Designing a minibinder against a DUF1934 domain-containing protein

The target is a DUF1934 domain-containing protein from Eubacteriales.

Target sequence: MKEKRIIKVTGLQKPINEETHEIELVTEGTCYEKNENLYIVYEESEISGMEGTTTTLKLEGEDKVVLSRYGTSASQMVFQESKRVNSFYDTLYGQFKMELITHHLDIQVDQDTKRGHIEIHYDLNITGLMESSNKLKIQLM

Starting binder: MEVIYSESGRRIKLILDEEDKKFQLEIFKYLVPYLLNIGAKNPLAKIGKVYVLLDEKGTLTIEGESKEDAEKVAREIREFLEEAKEAAKNQ

Computed backbone of the complex, before any changes:
């Protein structure tokens, strides 16, 4: 029961000593339910630099989002309100410790229509590289 | 460094030579605050309205809405690289 949706991703990133950066990506993806979790899947493109990468958002109830990338890129970010998640940021230039703290998670997606939005506010610290305050909004249309 | 322009001038490729490649980590660090795709092997940054892709060969592809926008970012990155090279000489 996979349904096509237009997915709009809006990101605001405020590095500690820099101006806020805003990005907007509009793409077509698919949505489906599996084991009571909602999955939102879209393909990255040449514009994102991740051509050949599939991005999957897994909505676990109303309190957790797992963002996974597979293909030419591989990564995972776990968003859960008031949780500090430690991981690694792997690059061709080294591996860096990454710490993610979710301050606000709002999942407003209708399970039947598979339309709505997700809003995430989080801090990101990549040791030796940057600290930023971030807002991510995903709209299913 | 080799600099290649698209026909419109809105896309600029910076191909690093062997001396430039010694500073690829510094160039990556320059891009980190602007990254759109944390966790990707090929970092993509957005500096204002200009996109910068750093590919696995170390080539920077800079694409702007205009030639002037792309050239400005390309110049800033080249200036940063020269500053990094100069700092290394003072160690």
């Amino acid at each position: 029961m996979k349904e096509k949706r237009i997915i709009k991703v809006t990101g605001l990133q405020k590095p500690i000593n820099e101006e806020t950066h805003e990005i907007e990506l509009v793409t077509e993806g698919t949505c489906y339910e599996k084991n009571e979790n909602l999955y939102i899947v879209y393909e990255e493109s040449e514009i994102s630099g991740m051509e050949g990468t599939t991005t999957t958002l897994k909505l676990e109830g109303e309190d957790k989002v797992v963002l996974s990338r597979y293909g030419t890129s591989a990564s995972q970010m776990v968003f859960q309100e008031s949780k500090r998640v430690n991981s690694f940021y792997d690059t061709l230039y080294g591996q860096f410790k990454m710490e993610l703290i979710t301050h606000h998670l709002d999942i407003q997606v209708d399970q039947d229509t598979k339309r709505g939005h997700i809003e995430i506010h989080y801090d990101l610290n990549i040791t030796g590289l940057m600290e930023s305050s971030n807002k991510l909004k995903i709209q299913l249309m | 460094m080799e600099v290649i322009y698209s026909e419109s001038g809105r896309r600029i490729k910076l191909i690093l030579d062997e001396e430039d490649k010694k500073f690829q980590l510094e160039i990556f660090k320059y891009l980190v605050p602007y990254l759109l795709n944390i966790g990707a092997k090929n970092p993509l940054a957005k500096i204002g309205k200009v996109y910068v892709l750093l590919d696995e060969k170390g080539t920077l592809t800079i694409e702007g809405e205009s030639k002037e926008d792309a050239e400005k970012v390309a110049r800033e990155i080249r200036e940063f690289l020269e500053e990094a090279k100069e700092a290394a000489k003072n160690q």

Every structure and outcome here is a computed prediction, and none has been measured in the lab.

Round 1. The mutation V32E, in the binder's first helix, gives a poorer predicted binder. V32 rests against the target's L129 and M130, while the glutamate variant cannot be placed with confidence. A charge is probably unwelcome between those greasy side chains. The starting design remains the incumbent.

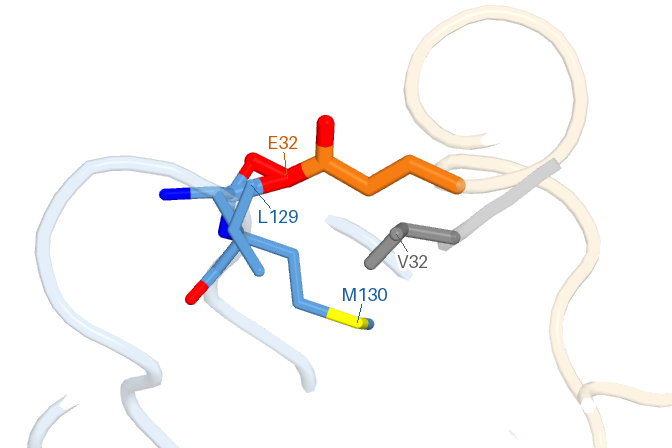
V32E beside target L129 and M130, with the old side chain in gray, the new one in orange and target residues in blue. Only one of the repeated predictions is pictured each time, with dashes for its possible hydrogen bonds; a bond that most other predictions lack is treated as absent in the text.

Round 2. With I38F, in the binder's loop, the ranking hardly moves. Isoleucine contacts target Y89, L124 and I126; phenylalanine keeps Y89 and I126 but trades L124 for M130. Elsewhere, binder Y34 gains a hydrogen bond to target E18, and binder F28 loses target F96. The exchanges seem to cancel, and the incumbent stays.

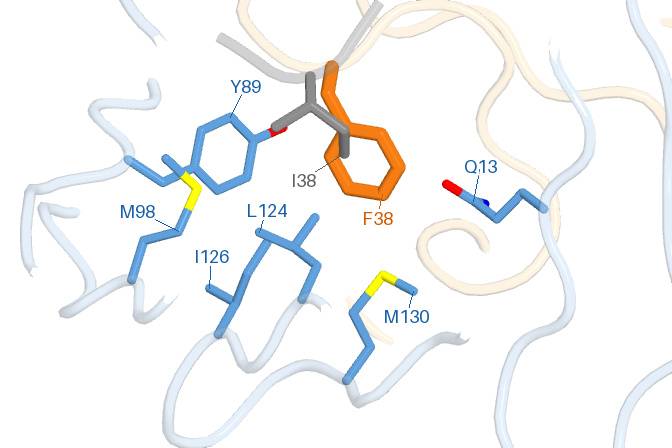
I38F among target Y89, M98, L124, I126 and M130.

Round 3. L36F, in the same loop, leaves the modelled interface about as good as before. The ring retains leucine's contact with target I23 and also reaches S48. There is apparently room for it, but the mutation is not kept.

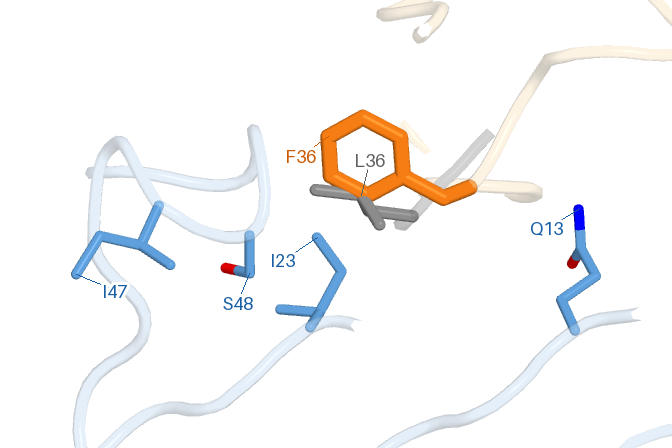
L36F near target Q13, I23, I47 and S48.

Round 4. L53E, on the binder's fourth strand, ranks about level with the incumbent. Neither side chain touches the target consistently, which may be why the charge is tolerated. Binder Y34 again bonds to target E18 and binder F28 lets go of F96, and the mutation is set aside.

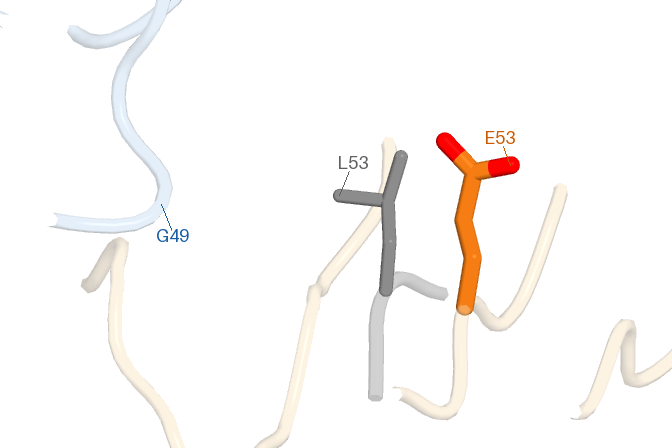
L53E shown with target G49.

Round 5. L25E, F28L, Y34K and L35Y go in together, and the design ranks worse, with no reliable placement on the target. In the incumbent, F28 lies against target Y89, T91, Y93, F96 and L129, and L25 grazes Y93 and F96. In the loop, Y34 meets target H21, while L35 brushes Q13 and Y89. Shrinking F28 and putting a charge beside this aromatic patch are plausible costs, though no single mutation can be blamed.

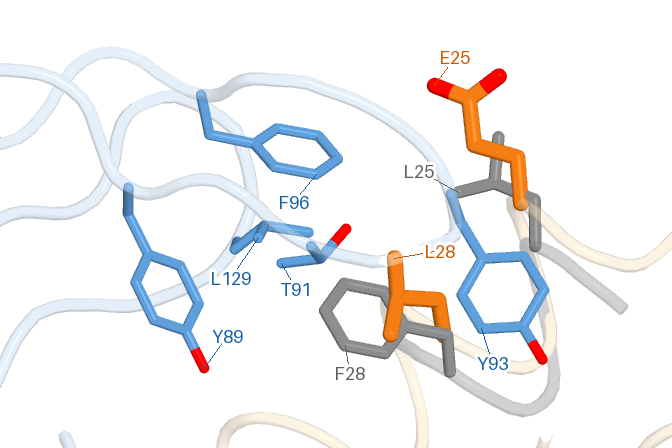
F28L and L25E with target Y89, T91, Y93, F96 and L129.

Round 6. G39Q makes little difference to predicted binding. The loop glycine only skims target A74 and Y89, whereas glutamine hydrogen-bonds to R69 and S75. The backbone of binder I38 also bonds to target Y89, but I38 loses L124 and binder F28 loses F96. Lost packing may offset the new polar contacts, so glycine stays.

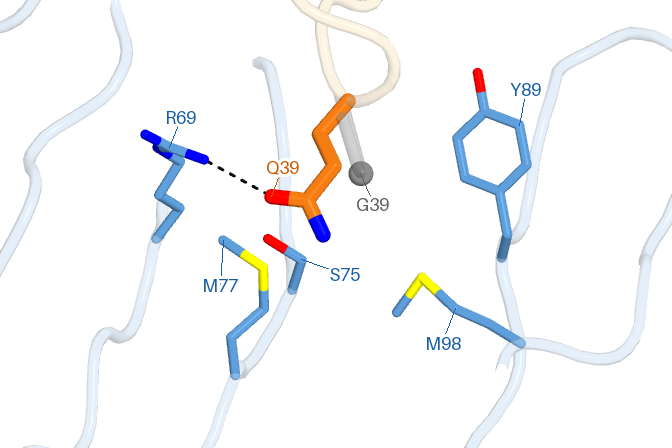
G39Q near target R69, S75 and Y89.

Round 7. For Y34R, the modelled interface neither improves nor deteriorates appreciably. Tyrosine's packing against target H21 gives way to a salt bridge between arginine and target E18. This looks like an even trade, and the starting design is still the incumbent.

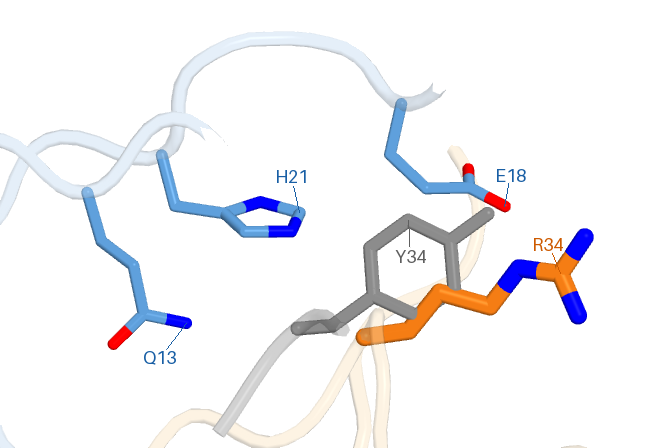
Y34R beside target Q13, E18 and H21.

Round 8. Combining L25F, L36F, N37D and I38F yields a far better predicted binder, which becomes the incumbent. In the helix, F25 settles against target Y93 and F96, which leucine only grazed. In the loop, F36 extends beyond target I23 to Q13, H21 and E22, and F38 adds M98 and M130 to isoleucine's partners. D37 keeps asparagine's contact with target M50, while its carboxylate forms a salt bridge with R69 and a hydrogen bond to S73.

The neighbors shift too. Binder P33 moves its backbone hydrogen bond from target H21 to Q13, binder Q24 bonds to Y93, and binder Y51 meets I47, while binder F28 and L54 lose F96 and Y93 respectively. Since L36F and I38F each changed little alone, the gain presumably needs L25F, N37D or some cooperation within the set.

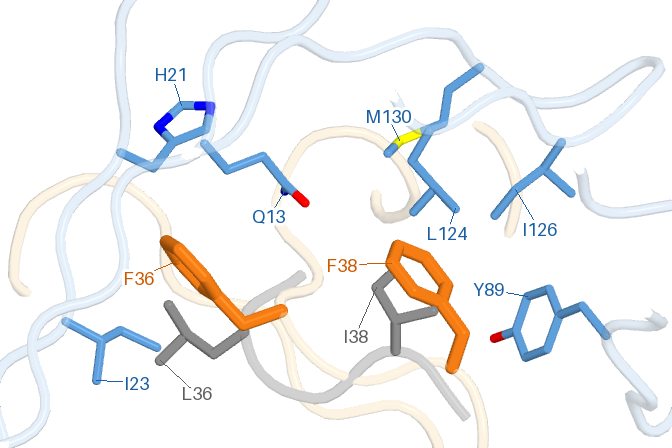
I38F and L36F with target Q13, H21, I23, Y89, L124, I126 and M130.

Round 9. Y34N ranks far worse than the new incumbent. Tyrosine leans on target H21, and with asparagine the complex has no dependable arrangement. Arginine was tolerated in the starting design, so a ring may not be essential. Perhaps asparagine is too short to replace either the H21 packing or arginine's bridge to E18.

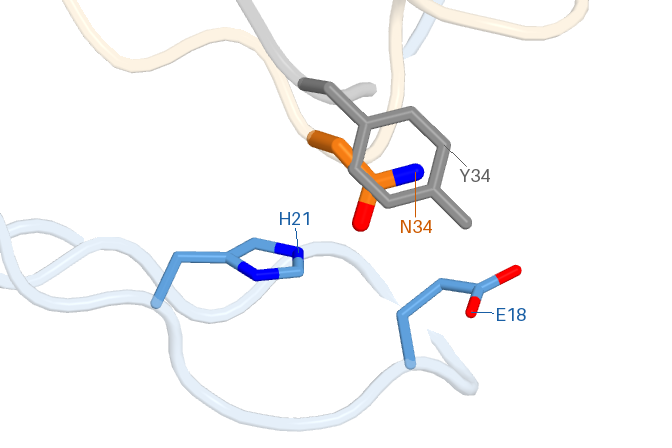
Y34N near target E18 and H21.

Round 10. With V32Y, the modelled interface deteriorates sharply. Valine sits against target L129 and M130, but the tyrosine variant finds no convincing fit. Taken with V32E, this suggests a snug nonpolar site that accepts neither charge nor a bulky ring.

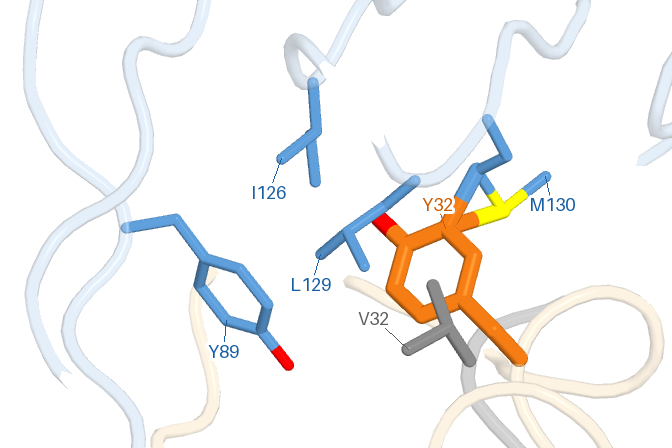
V32Y among target Y89, I126, L129 and M130.

Round 11. V32A, L35P, F36L and K46L together make a much poorer predicted binder, whose position on the target is uncertain. Alanine offers target L129 and M130 less surface than valine, and leucine offers the stretch around Q13 and I23 less than F36 does. Proline lacks a backbone NH and could disrupt L35's backbone hydrogen bond to target Q13. K46, on the binder's third strand, only brushes target I23. These effects cannot be separated here.

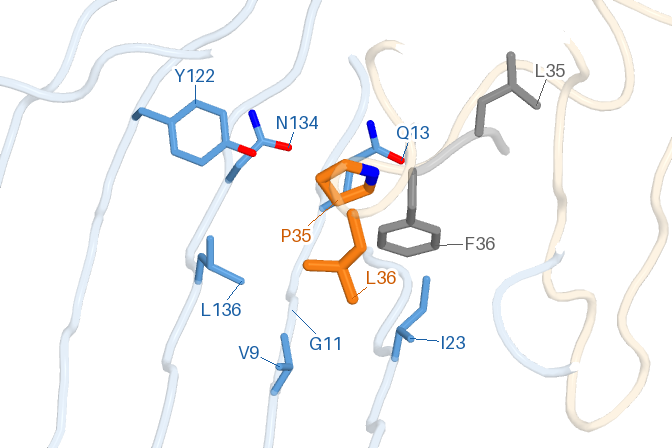
F36L and L35P near target G11, Q13 and I23.

Round 12. After P33N, D37S, F38M and E56M, the design ranks far worse and cannot be confidently positioned. In the incumbent, P33 touches target P15 and bonds through its backbone to Q13, while E56, in another loop, contacts L92. Serine cannot reproduce D37's salt bridge to target R69, and methionine lacks the flat ring that F38 sets among Y89, L124 and I126. Losing proline may also loosen the loop, but any of these could be responsible.

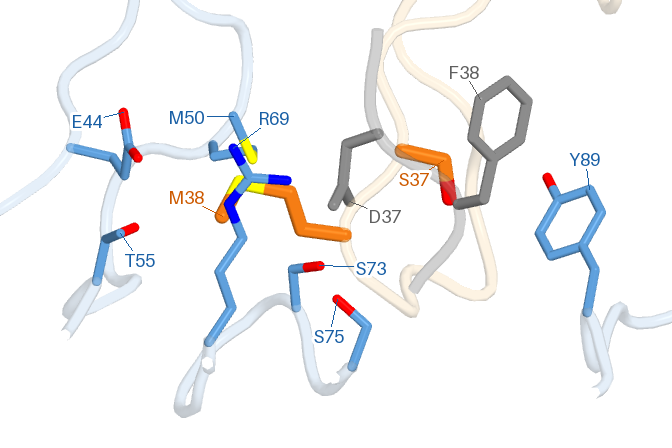
F38M and D37S, with the variant laid onto the earlier design's pose, near target M50, R69, S73 and Y89.

Round 13. The set S8D, F36L, D37N and F38I is a far poorer predicted binder. It returns three loop positions to their starting residues. L36 touches only target I23, and I38 only Y89 and I126. N37 contacts target G49 and M50, hydrogen-bonding to the G49 backbone, but lacks the links to R69 and S73. Binder P33 loses its bond to target Q13, and binder Y51 leaves I47. Position 8 makes no lasting contact either way, so the loop is the likelier cause. F25 is still present and seems insufficient without those loop residues.

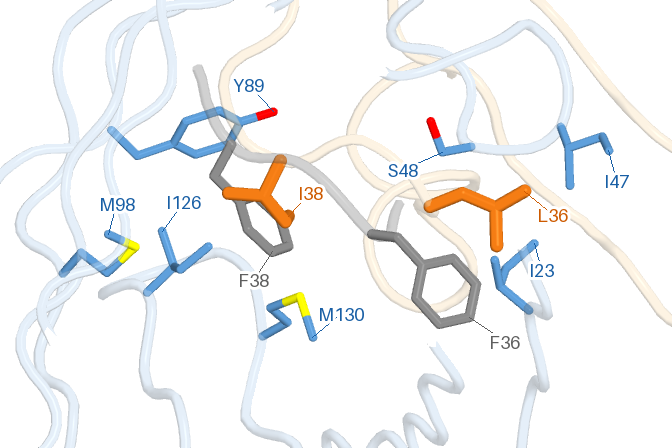
F38I and F36L with target I23, Y89, M98, I126 and M130.

Round 14. L44M, on the binder's third strand, improves the modelled interface and is carried forward. Leucine and methionine both lie against target G49, so the contacts do not explain the gain. The unbranched, more flexible side chain may simply fit more comfortably.

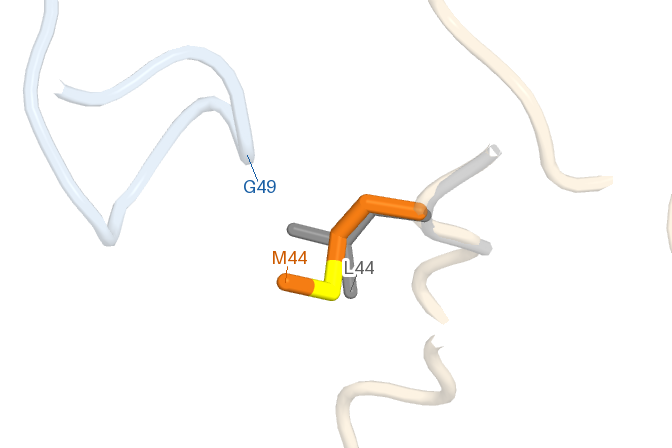
L44M next to target G49.

Round 15. Y51S, on the fourth strand, ranks better and gives a new incumbent. Tyrosine contacts target E46 and I47 and hydrogen-bonds to the I47 backbone, whereas serine makes no consistent contact. However, binder K46 now reaches target G49 and bonds to the backbone of target E46, and binder A40 meets S73, although F38 loses M130. Removing the ring may let neighboring residues settle closer.

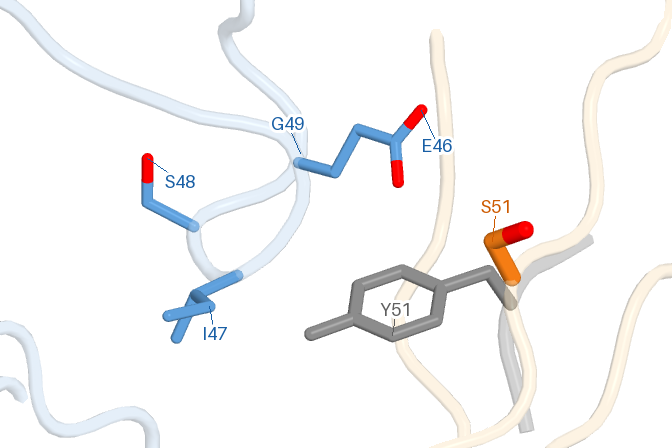
Y51S near target E46, I47, S48 and G49.

Round 16. Under Q24L, F28Y, V32M and F36M, the modelled interface deteriorates greatly, and no trustworthy binding arrangement emerges. Leucine cannot make Q24's hydrogen bond to target Y93, and F28Y brings a hydroxyl to the patch around Y89 and L129. Methionine is longer than the V32 that fits against target L129 and M130, and it lacks the ring that F36 spreads over G11 to Q13 and H21 to I23. Each is a possible cost, and the incumbent stays.

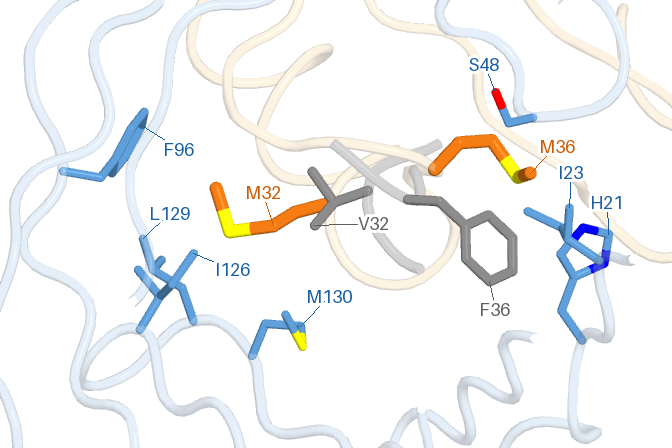
F36M and V32M with target H21, I23, I126, L129 and M130.

The best design overall comes from round 15 and carries L25F, L36F, N37D, I38F, L44M and Y51S. It ranks far better than the start, with a confidently predicted interface.

Final binder: MEVIYSESGRRIKLILDEEDKKFQFEIFKYLVPYLFDFGAKNPMAKIGKVSVLLDEKGTLTIEGESKEDAEKVAREIREFLEEAKEAAKNQ

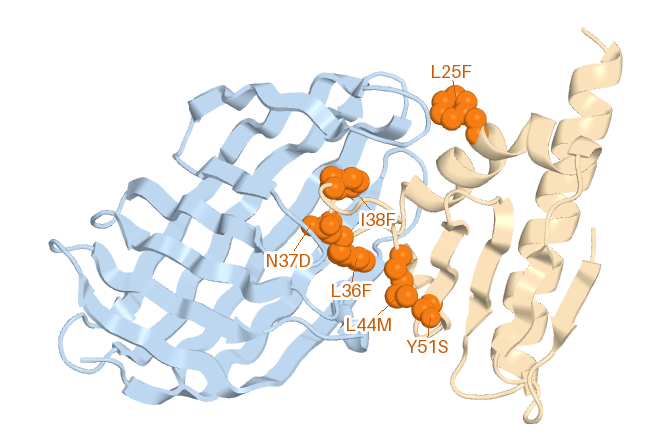
The final complex, with the target in pale blue, the binder in pale orange and side chains that differ from the start as orange spheres.

The predictions favor a binder that covers this target's nonpolar surface with a helix and the loop after it. On the helix, F25 and F28 meet the patch around target Y93 and L129, Q24 hydrogen-bonds to Y93, and a compact, nonpolar V32 fits against L129 and M130.

In the loop, the favored combination is F36 over target Q13 and I23, acidic D37 at target R69 and S73, and F38 against target Y89, M98, L124 and I126. Its support comes from these residues as a group. The backbone of binder P33 and L35 bonds to target Q13, and position 34 appears to need enough reach for H21 or E18. On the strands, the models prefer methionine at 44 and a small serine at 51.

They argue against charge or a large ring at 32, asparagine at 34, and giving up the loop's rings and aspartate together. Extra contacts alone do not ensure a better prediction: G39Q adds hydrogen bonds for no gain, while Y51S gives up its own contacts and ranks better.